Designing a minibinder against fungal rhamnose mutarotase

The target was a fungal rhamnose mutarotase.

Target sequence: MPETRRIGQIIRLKPECLQAYKDCHAAAWPAVLKQIKDCNISDYSIYFDDRSYTLFATMKWTGTDFEADMESMKANPEVRRWWEMTDSMQETLVDGSTGSTDSKGWWKDLEEVFRCE

Starting binder sequence: MKEEFIRLIKALAEAIVKGDEKSASRYFRALFRNMENFDEEEYRYFIKVFRKVLKILRARMKKDRRDRRFFGDDDQ

The predicted pose of the binder on its target:
Amino acid sequence: MPETRRIGQIIRLKPECLQAYKDCHAAAWPAVLKQIKDCNISDYSIYFDDRSYTLFATMKWTGTDFEADMESMKANPEVRRWWEMTDSMQETLVDGSTGSTDSKGWWKDLEEVFRCE
Amino acid sequence: MKEEFIRLIKALAEAIVKGDEKSASRYFRALFRNMENFDEEEYRYFIKVFRKVLKILRARMKKDRRDRRFFGDDDQ
């Protein structure tokens, strides 16, 4: 049976990059959107807080092998090109991470403290 | 490199130099929309230009902050 996992993550946005960040997501690549869907990710939203310059991501994962899906994401050349661009606009909260393909992670994972089905 | 790509890069650069943020946003969106179709040379060139643009914007933000908070000569 598919698992359901809800993911919440944060990262900082470089202040000079706000408009470029919005512009690239207004023009998100179909190949990246397809990979997200193929990796069983849905309900993907990114929110922005203009006081702390924090990006908040939420998503649902409904696959059967989370690690395999994440490895497929990292292996996709179009996703890697996308991340090279978006990583350059962000400041990670994950010590020592070099980017979205780093095994340490790039966005900081948050603890889920409440869910209402 | 394709003529349309070069045209968009030049237009973006001009908009950035002039401080025309609305035009710069339009040209960025056009370039971002076309990035799936960039060959490797176009992709690398765009990333180089993109980094330079961000550096310019960062420097302008730092200057604006200094001008608001800076103690200097009495010429206000």

All structures and binding effects described here were predicted by a model, and experiments might show something different.

Trial 1. The binder edits were Phe32Tyr and Arg65Phe. Phe32 had rested against the target's Asp23, Cys24 and Met85, with a backbone hydrogen bond to Trp29, while Arg65 had no lasting contact. Next to the parent sequence, here the starting binder, the variant was predicted to bind about equally well, and it was not kept. Tyr32 hydrogen-bonded to the target backbone at Cys24 and Ala27, but binder Ser25 lost its bond to target Asp23, so gains and losses may have cancelled.

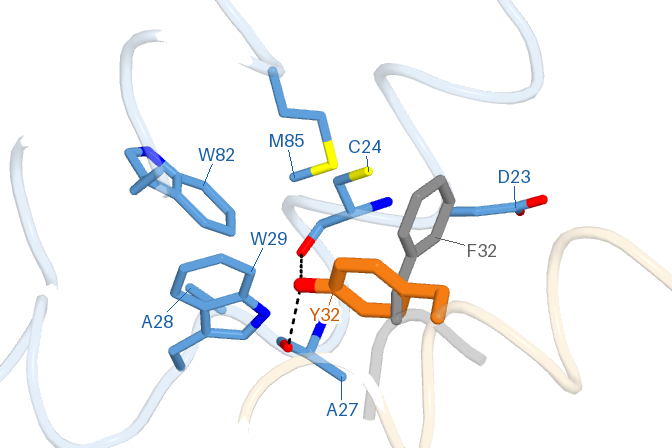
Phe32Tyr near target Cys24, Ala27, Trp29 and Met85, with the old side chain gray, the new one orange and target residues blue. Here and below, any dashes link polar atoms that lie close in one sampled model; only those that persist from model to model count as bonds in the text.

Trial 2. Leu57Phe and Arg58His changed two neighbors on binder helix 3, both lying against the target's Glu16. Computed binding was judged far worse, and the parent sequence stayed. The model could not place the variant reliably. A bulkier ring and the loss of positive charge beside a glutamate were both plausible causes.

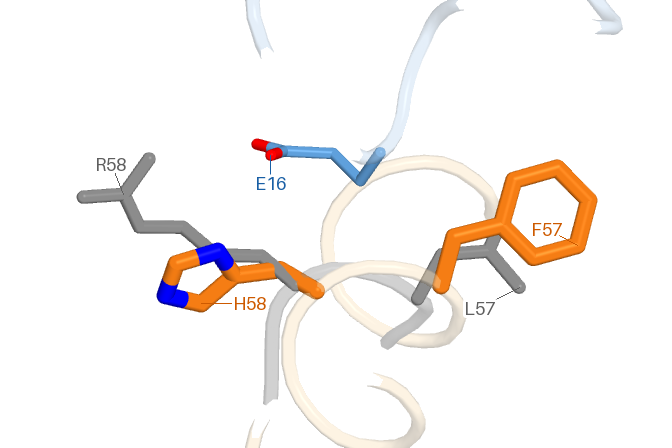
Leu57Phe and Arg58His beside target Glu16.

Trial 3. Phe50Leu and Met61Asn also fell on helix 3, where Phe50 had touched the target's Ala20 and Met89, and Met61 its Pro15 and Glu16. Predicted binding after these edits was much weaker, and they were dropped. No dependable complex emerged, though either shorter side chain might have left nonpolar surface uncovered.

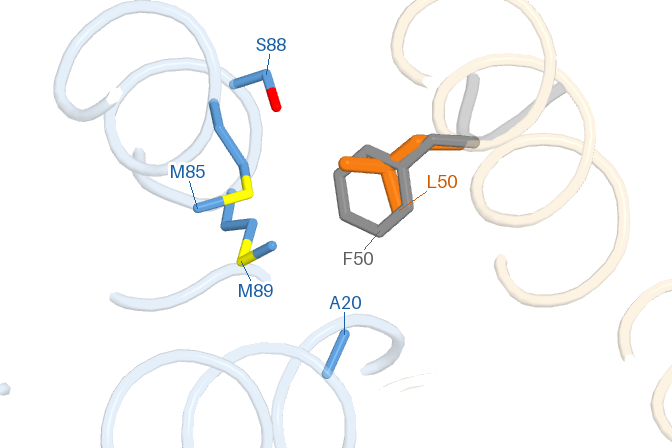
Phe50Leu among target Ala20, Met85, Ser88 and Met89.

Trial 4. Phe50Leu was paired with Arg51Ile, which replaced an arginine salt-bridged to the target's Glu84. The pair sharply reduced modelled binding and was discarded. Again the binder's placement was uncertain. The shared edit suggested that leucine could not fill the space of the Phe50 ring, although it was never tested alone.

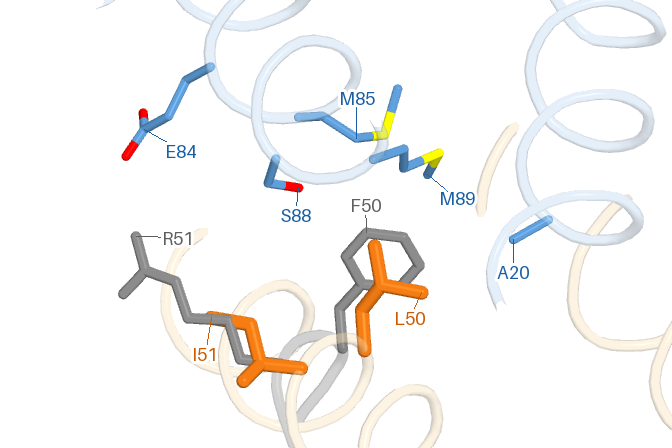
Phe50Leu and Arg51Ile near target Ala20, Glu84 and Met89.

Trial 5. Arg33Asn altered a helix 2 residue touching the target's Ala27, and Leu54Ile a helix 3 residue touching its Cys17. Under these edits, the predicted interface became neither clearly stronger nor weaker, so the parent sequence stood. Ile54 added contacts with target Glu16 and Ser88, while Asn33 only grazed Ala27, perhaps an even trade.

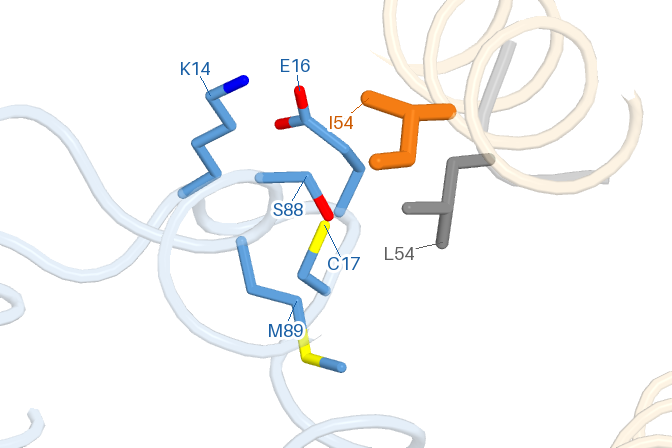
Leu54Ile near target Glu16, Cys17 and Ser88.

Trial 6. Glu36Val was combined with Leu54Ile. Glu36, on helix 2, had leaned on the target's Trp29 and hydrogen-bonded to its Ala31 backbone, while Leu54 had touched Cys17. With both edits in, predicted affinity was higher, and this became the parent sequence. Val36 met target Trp29 and Glu78, Ile54 spanned Glu16 and Cys17, and binder Phe28 settled against target Ala20, Cys24 and Met85. Better nonpolar packing may have outweighed the loss of the salt bridge from binder Arg51, though neither edit could take sole credit.

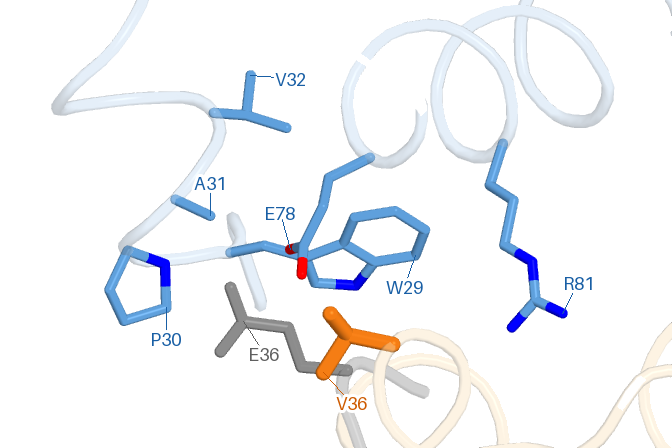
Glu36Val near target Trp29, Ala31 and Glu78.

Trial 7. The edits were Phe38Met and Tyr43Phe. Phe38, in a binder loop, had made a backbone hydrogen bond to the target's Arg81. Tyr43, on helix 3, had lain against Arg81 and hydrogen-bonded to Glu84. Next to the parent sequence, the variant was predicted to bind worse and was set aside. Met38 kept the backbone bond, and Phe43 kept its packing but lost the bond to Glu84. That loss could have mattered, but so could removing the ring from the loop.

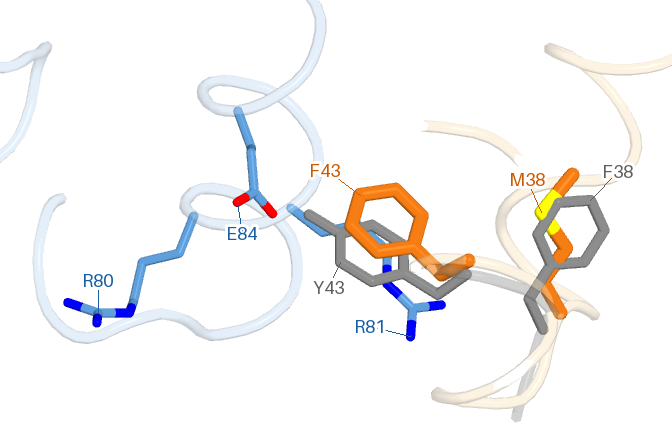
Phe38Met and Tyr43Phe near target Arg81 and Glu84.

Trial 8. Tyr43Arg and Arg44His replaced two binder partners of the target's Glu84, one hydrogen-bonded and the other salt-bridged. Computed binding was judged worse, leaving the parent sequence in place. Arg43 touched only target Arg81, and His44 made no persistent contact. Abandoning Glu84 while setting one arginine against another probably suited this patch poorly.

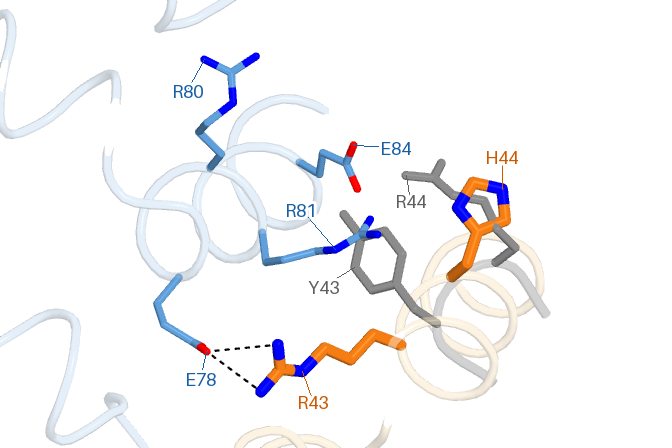
Tyr43Arg and Arg44His near target Arg81 and Glu84.

Trial 9. Arg44Leu and Arg58Gly replaced binder arginines salt-bridged to the target's Glu84 and Glu16, respectively. Binding after these edits was predicted to be weaker, and neither was kept. Leu44 no longer engaged the target, and Gly58 scarcely reached Glu16. Lost charge pairing was the likely cost, and glycine may also have loosened the helix.

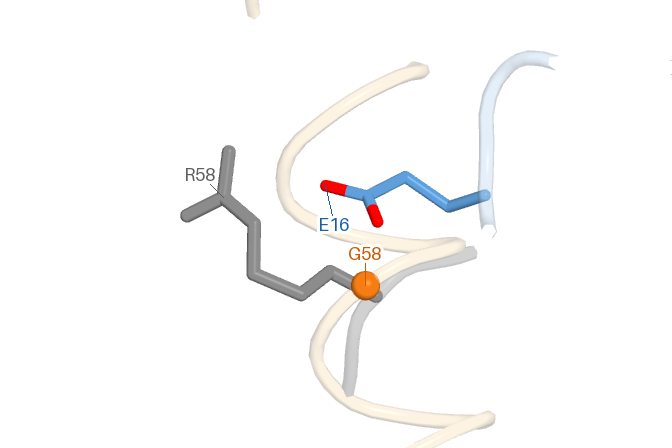
Arg58Gly beside target Glu16.

Trial 10. Glu40Pro and Leu57Gln both lay on helix 3. Glu40 had formed a salt bridge with the target's Arg81, and Leu57 had only brushed Glu16. The edits greatly reduced modelled binding and were dropped. With no trustworthy complex to inspect, the cause was unclear, though proline might have disturbed the start of the helix.

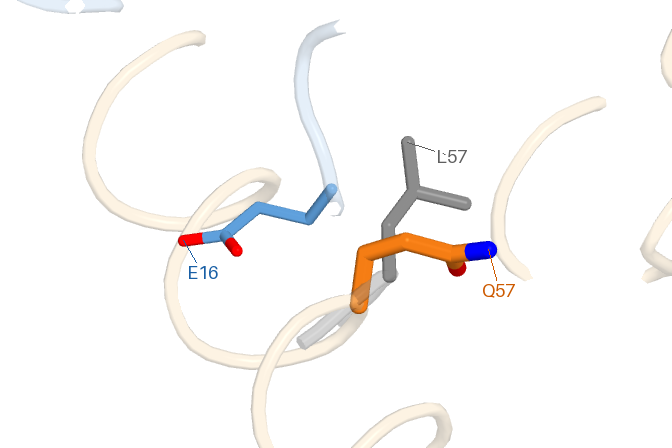
Leu57Gln beside target Glu16.

Trial 11. Val36Pro was paired with Tyr43Phe. Val36 had touched the target's Trp29 and Glu78, and Tyr43 its Arg81 and Glu84. Under these edits, the predicted interface became stronger, and the variant became the parent sequence. Both new residues kept those neighbors, minus the tyrosine's hydrogen bond, so contacts did not explain the gain. Proline may have favored the turn out of helix 2. The hydroxyl at 43 was dispensable here, shifting suspicion in trial 7 toward Phe38Met.

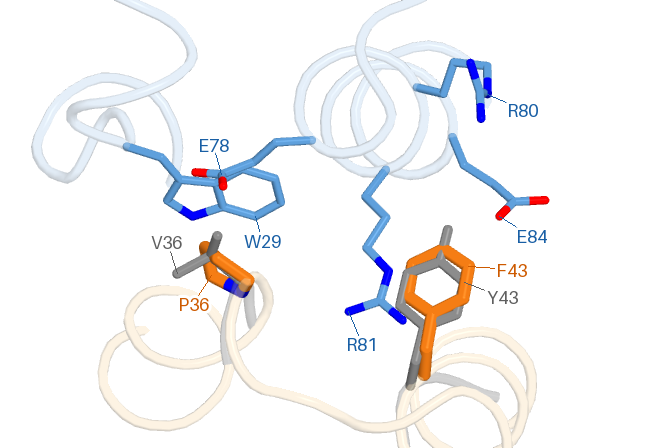
Val36Pro and Tyr43Phe near target Trp29, Glu78, Arg81 and Glu84.

Trial 12. Phe28Tyr came with Phe38Met. Phe28, on helix 2, had covered the target's Ala20, Asp23, Cys24 and Met85, and Phe38 had bonded through its backbone to Arg81. Once these edits were in, predicted affinity was lower, and the parent sequence stayed. Tyr28 lost Cys24 and Met85, suggesting that its hydroxyl fitted poorly on this nonpolar surface. Met38 kept its bond, but as in trial 7 it may have contributed to the decline.

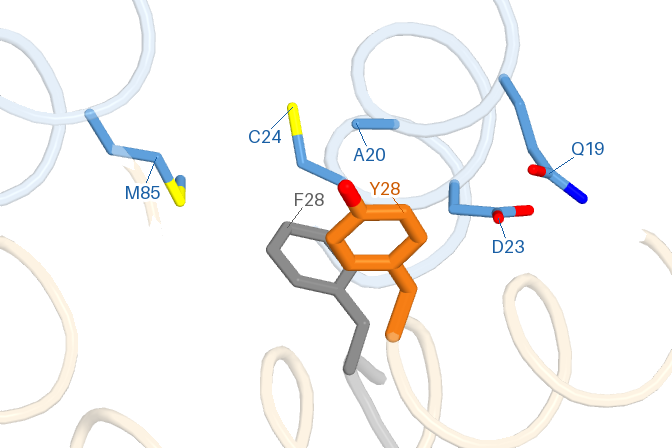
Phe28Tyr near target Ala20, Asp23, Cys24 and Met85.

Trial 13. The edits were Glu40Trp and Phe50Tyr. Glu40 had paired with the target's Arg81, and Phe50 had sat against Ala20, Met85 and Met89. Next to the parent sequence, the variant was predicted to bind far worse and was discarded. Trp40 made no stable contact, and Tyr50 kept the methionines but lost Ala20. Together with the leucine variants, this hinted that the site was particular about both size and polarity.

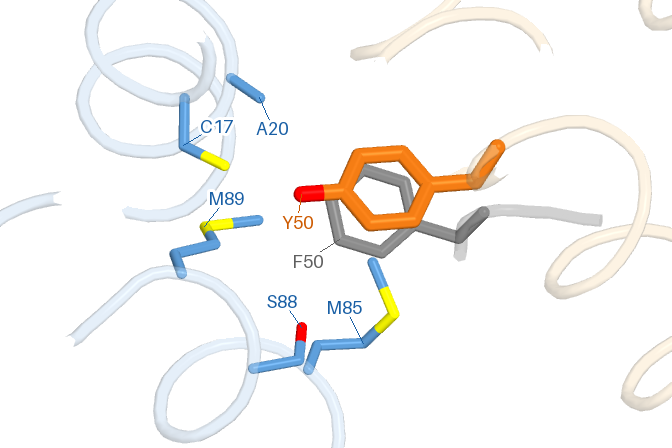
Phe50Tyr among target Ala20, Met85 and Met89.

Trial 14. Phe32Asn and Met35Ala changed helix 2. Phe32 had touched the target's Cys24, Trp29, Trp82 and Met85, while Met35 had touched Trp29 and Met85, with a backbone bond to Arg81. Computed binding was judged better, and both edits entered the parent sequence. Asn32 kept the backbone bond to target Trp29 and gained hydrogen bonds to that residue and the Ala27 backbone, while Ala35 still touched Trp29. Binder Arg51 and Arg58 also bonded to target Ser88 and Glu16, respectively. Smaller side chains may have let both helices seat better, since Tyr32 had also found hydrogen bonds without a net gain.

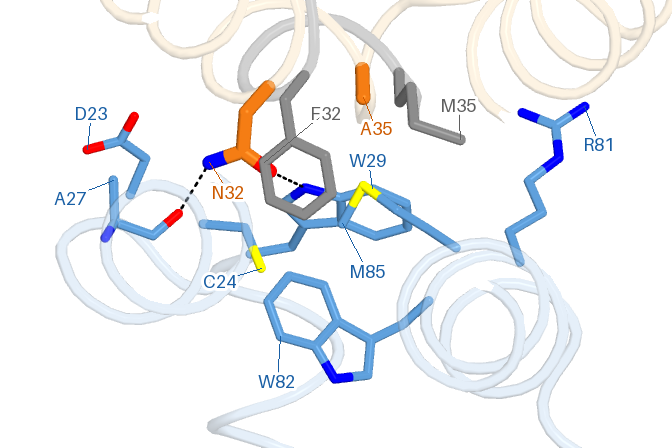
Phe32Asn and Met35Ala near target Cys24, Ala27, Trp29 and Met85.

Trial 15. Pro36Gly and Glu40Ala replaced a binder residue touching the target's Trp29 and one salt-bridged to its Arg81. Predicted binding after these edits was about the same, and they were not adopted. Gly36 lost contact, and Ala40 hardly reached Arg81. Both interactions therefore seemed expendable in this background, making the lost salt bridge an unlikely full explanation for trials 10 and 13.

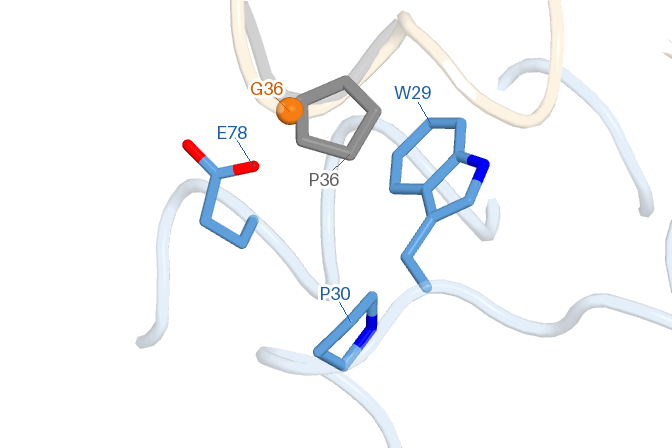
Pro36Gly near target Trp29, Pro30 and Glu78.

Trial 16. Phe43Tyr was combined with Ile47Leu on helix 3. Phe43 had rested on the target's Arg81 and Glu84, and Ile47 on Glu84 and Met85. The edits left modelled binding roughly as it was, and the parent sequence stood. Leu47 kept the same partners, while Tyr43 touched target Trp29 and hydrogen-bonded to the Arg81 backbone. Binder Arg44 came close to the like-charged target Arg81, possibly offsetting that bond.

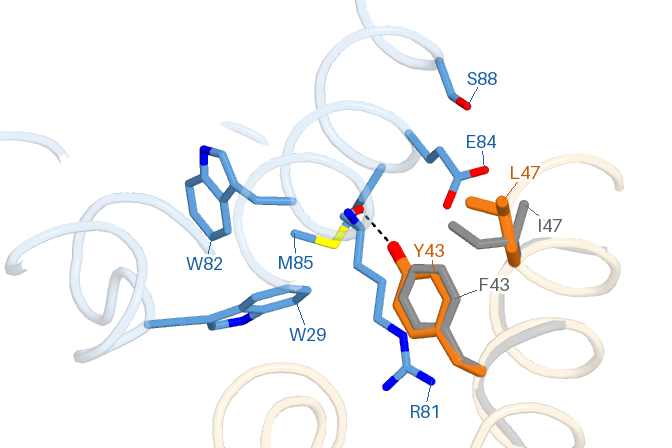
Phe43Tyr and Ile47Leu near target Trp29, Arg81, Glu84 and Met85.

Trial 17. The edits were Arg29Asp and Ile54Trp. Binder Arg29 had formed a salt bridge with the target's Asp23, and Ile54 had touched Glu16, Cys17 and Ser88. Under these edits, the predicted interface became weaker, and they were dropped. Trp54 reached target Ala20 and Met89 and hydrogen-bonded to Ser88, but binder Phe50 and Arg51 lost hold of that serine. Asp29 gave up the salt bridge, so charge reversal, crowding or both may have been responsible.

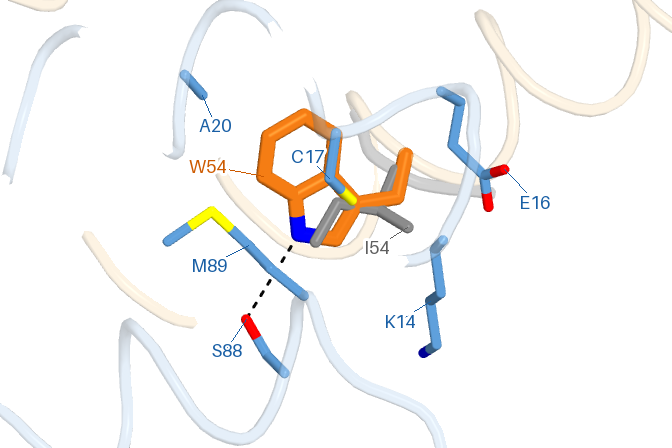
Ile54Trp near target Glu16, Cys17, Ala20, Ser88 and Met89.

Trial 18. Arg26Lys changed a binder residue with no regular target contact, and Pro36Glu one touching the target's Trp29. With these edits in, predicted affinity was essentially unchanged, and the parent sequence was retained. Lys26 stayed clear of the target. Glu36 touched target Trp29 and Pro30 and bonded to the Ala31 backbone, but its nearness to Glu78 may have cancelled any benefit.

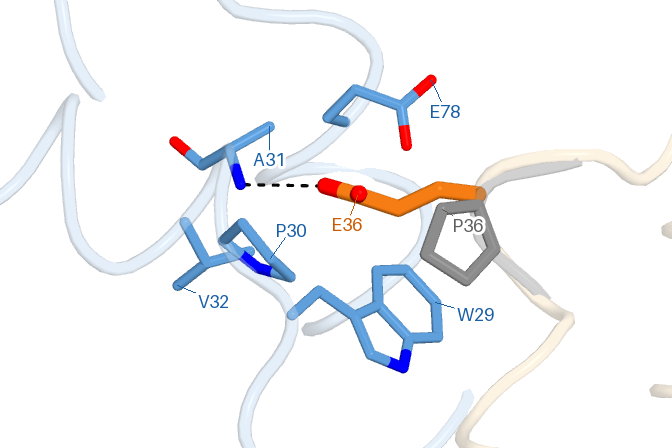
Pro36Glu near target Trp29, Pro30, Ala31 and Glu78.

The best design came from trial 14 and carried Phe32Asn, Met35Ala, Glu36Pro, Tyr43Phe and Leu54Ile. It had a confidently modelled interface and was predicted to bind far better than the starting binder.

Final binder sequence: MKEEFIRLIKALAEAIVKGDEKSASRYFRALNRNAPNFDEEEFRYFIKVFRKVIKILRARMKKDRRDRRFFGDDDQ

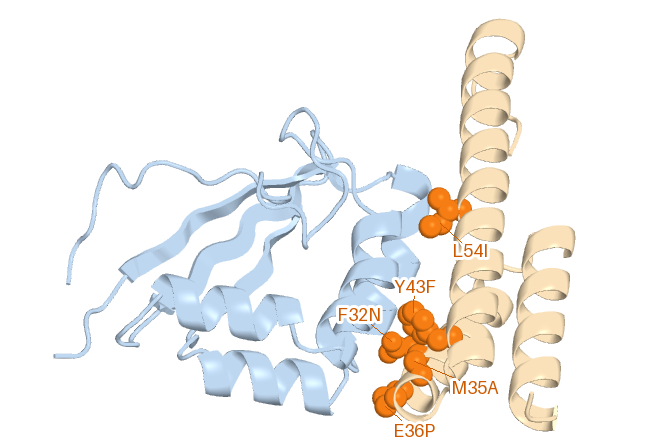
The final complex, with the target pale blue, the binder pale orange and side chains differing from the start shown as orange spheres.

The predictions favored a nonpolar center, with binder Phe28 and Phe50 covering the target surface formed by Ala20, Cys24, Met85 and Met89, and medium aliphatic side chains at binder positions 47 and 54. Beside the target loop bearing Ala27 and Trp29, they favored a small hydrogen-bonding residue at 32 together with alanine at 35. Phenylalanine suited binder position 38, and either phenylalanine or tyrosine suited 43, both near target Arg81. Around the edge, binder Arg29, Arg44 and Arg58 matched target Asp23, Glu84 and Glu16, while position 36 accepted varied side chains.

Because edits came in pairs, the warnings were also inferences. The predictions argued against shrinking Phe50, adding hydroxyls to the central rings, removing the arginines that faced acidic residues, or placing proline or tryptophan at 40. Changes to Leu57 and Met61, near target Glu16, also appeared only in variants predicted to bind far worse.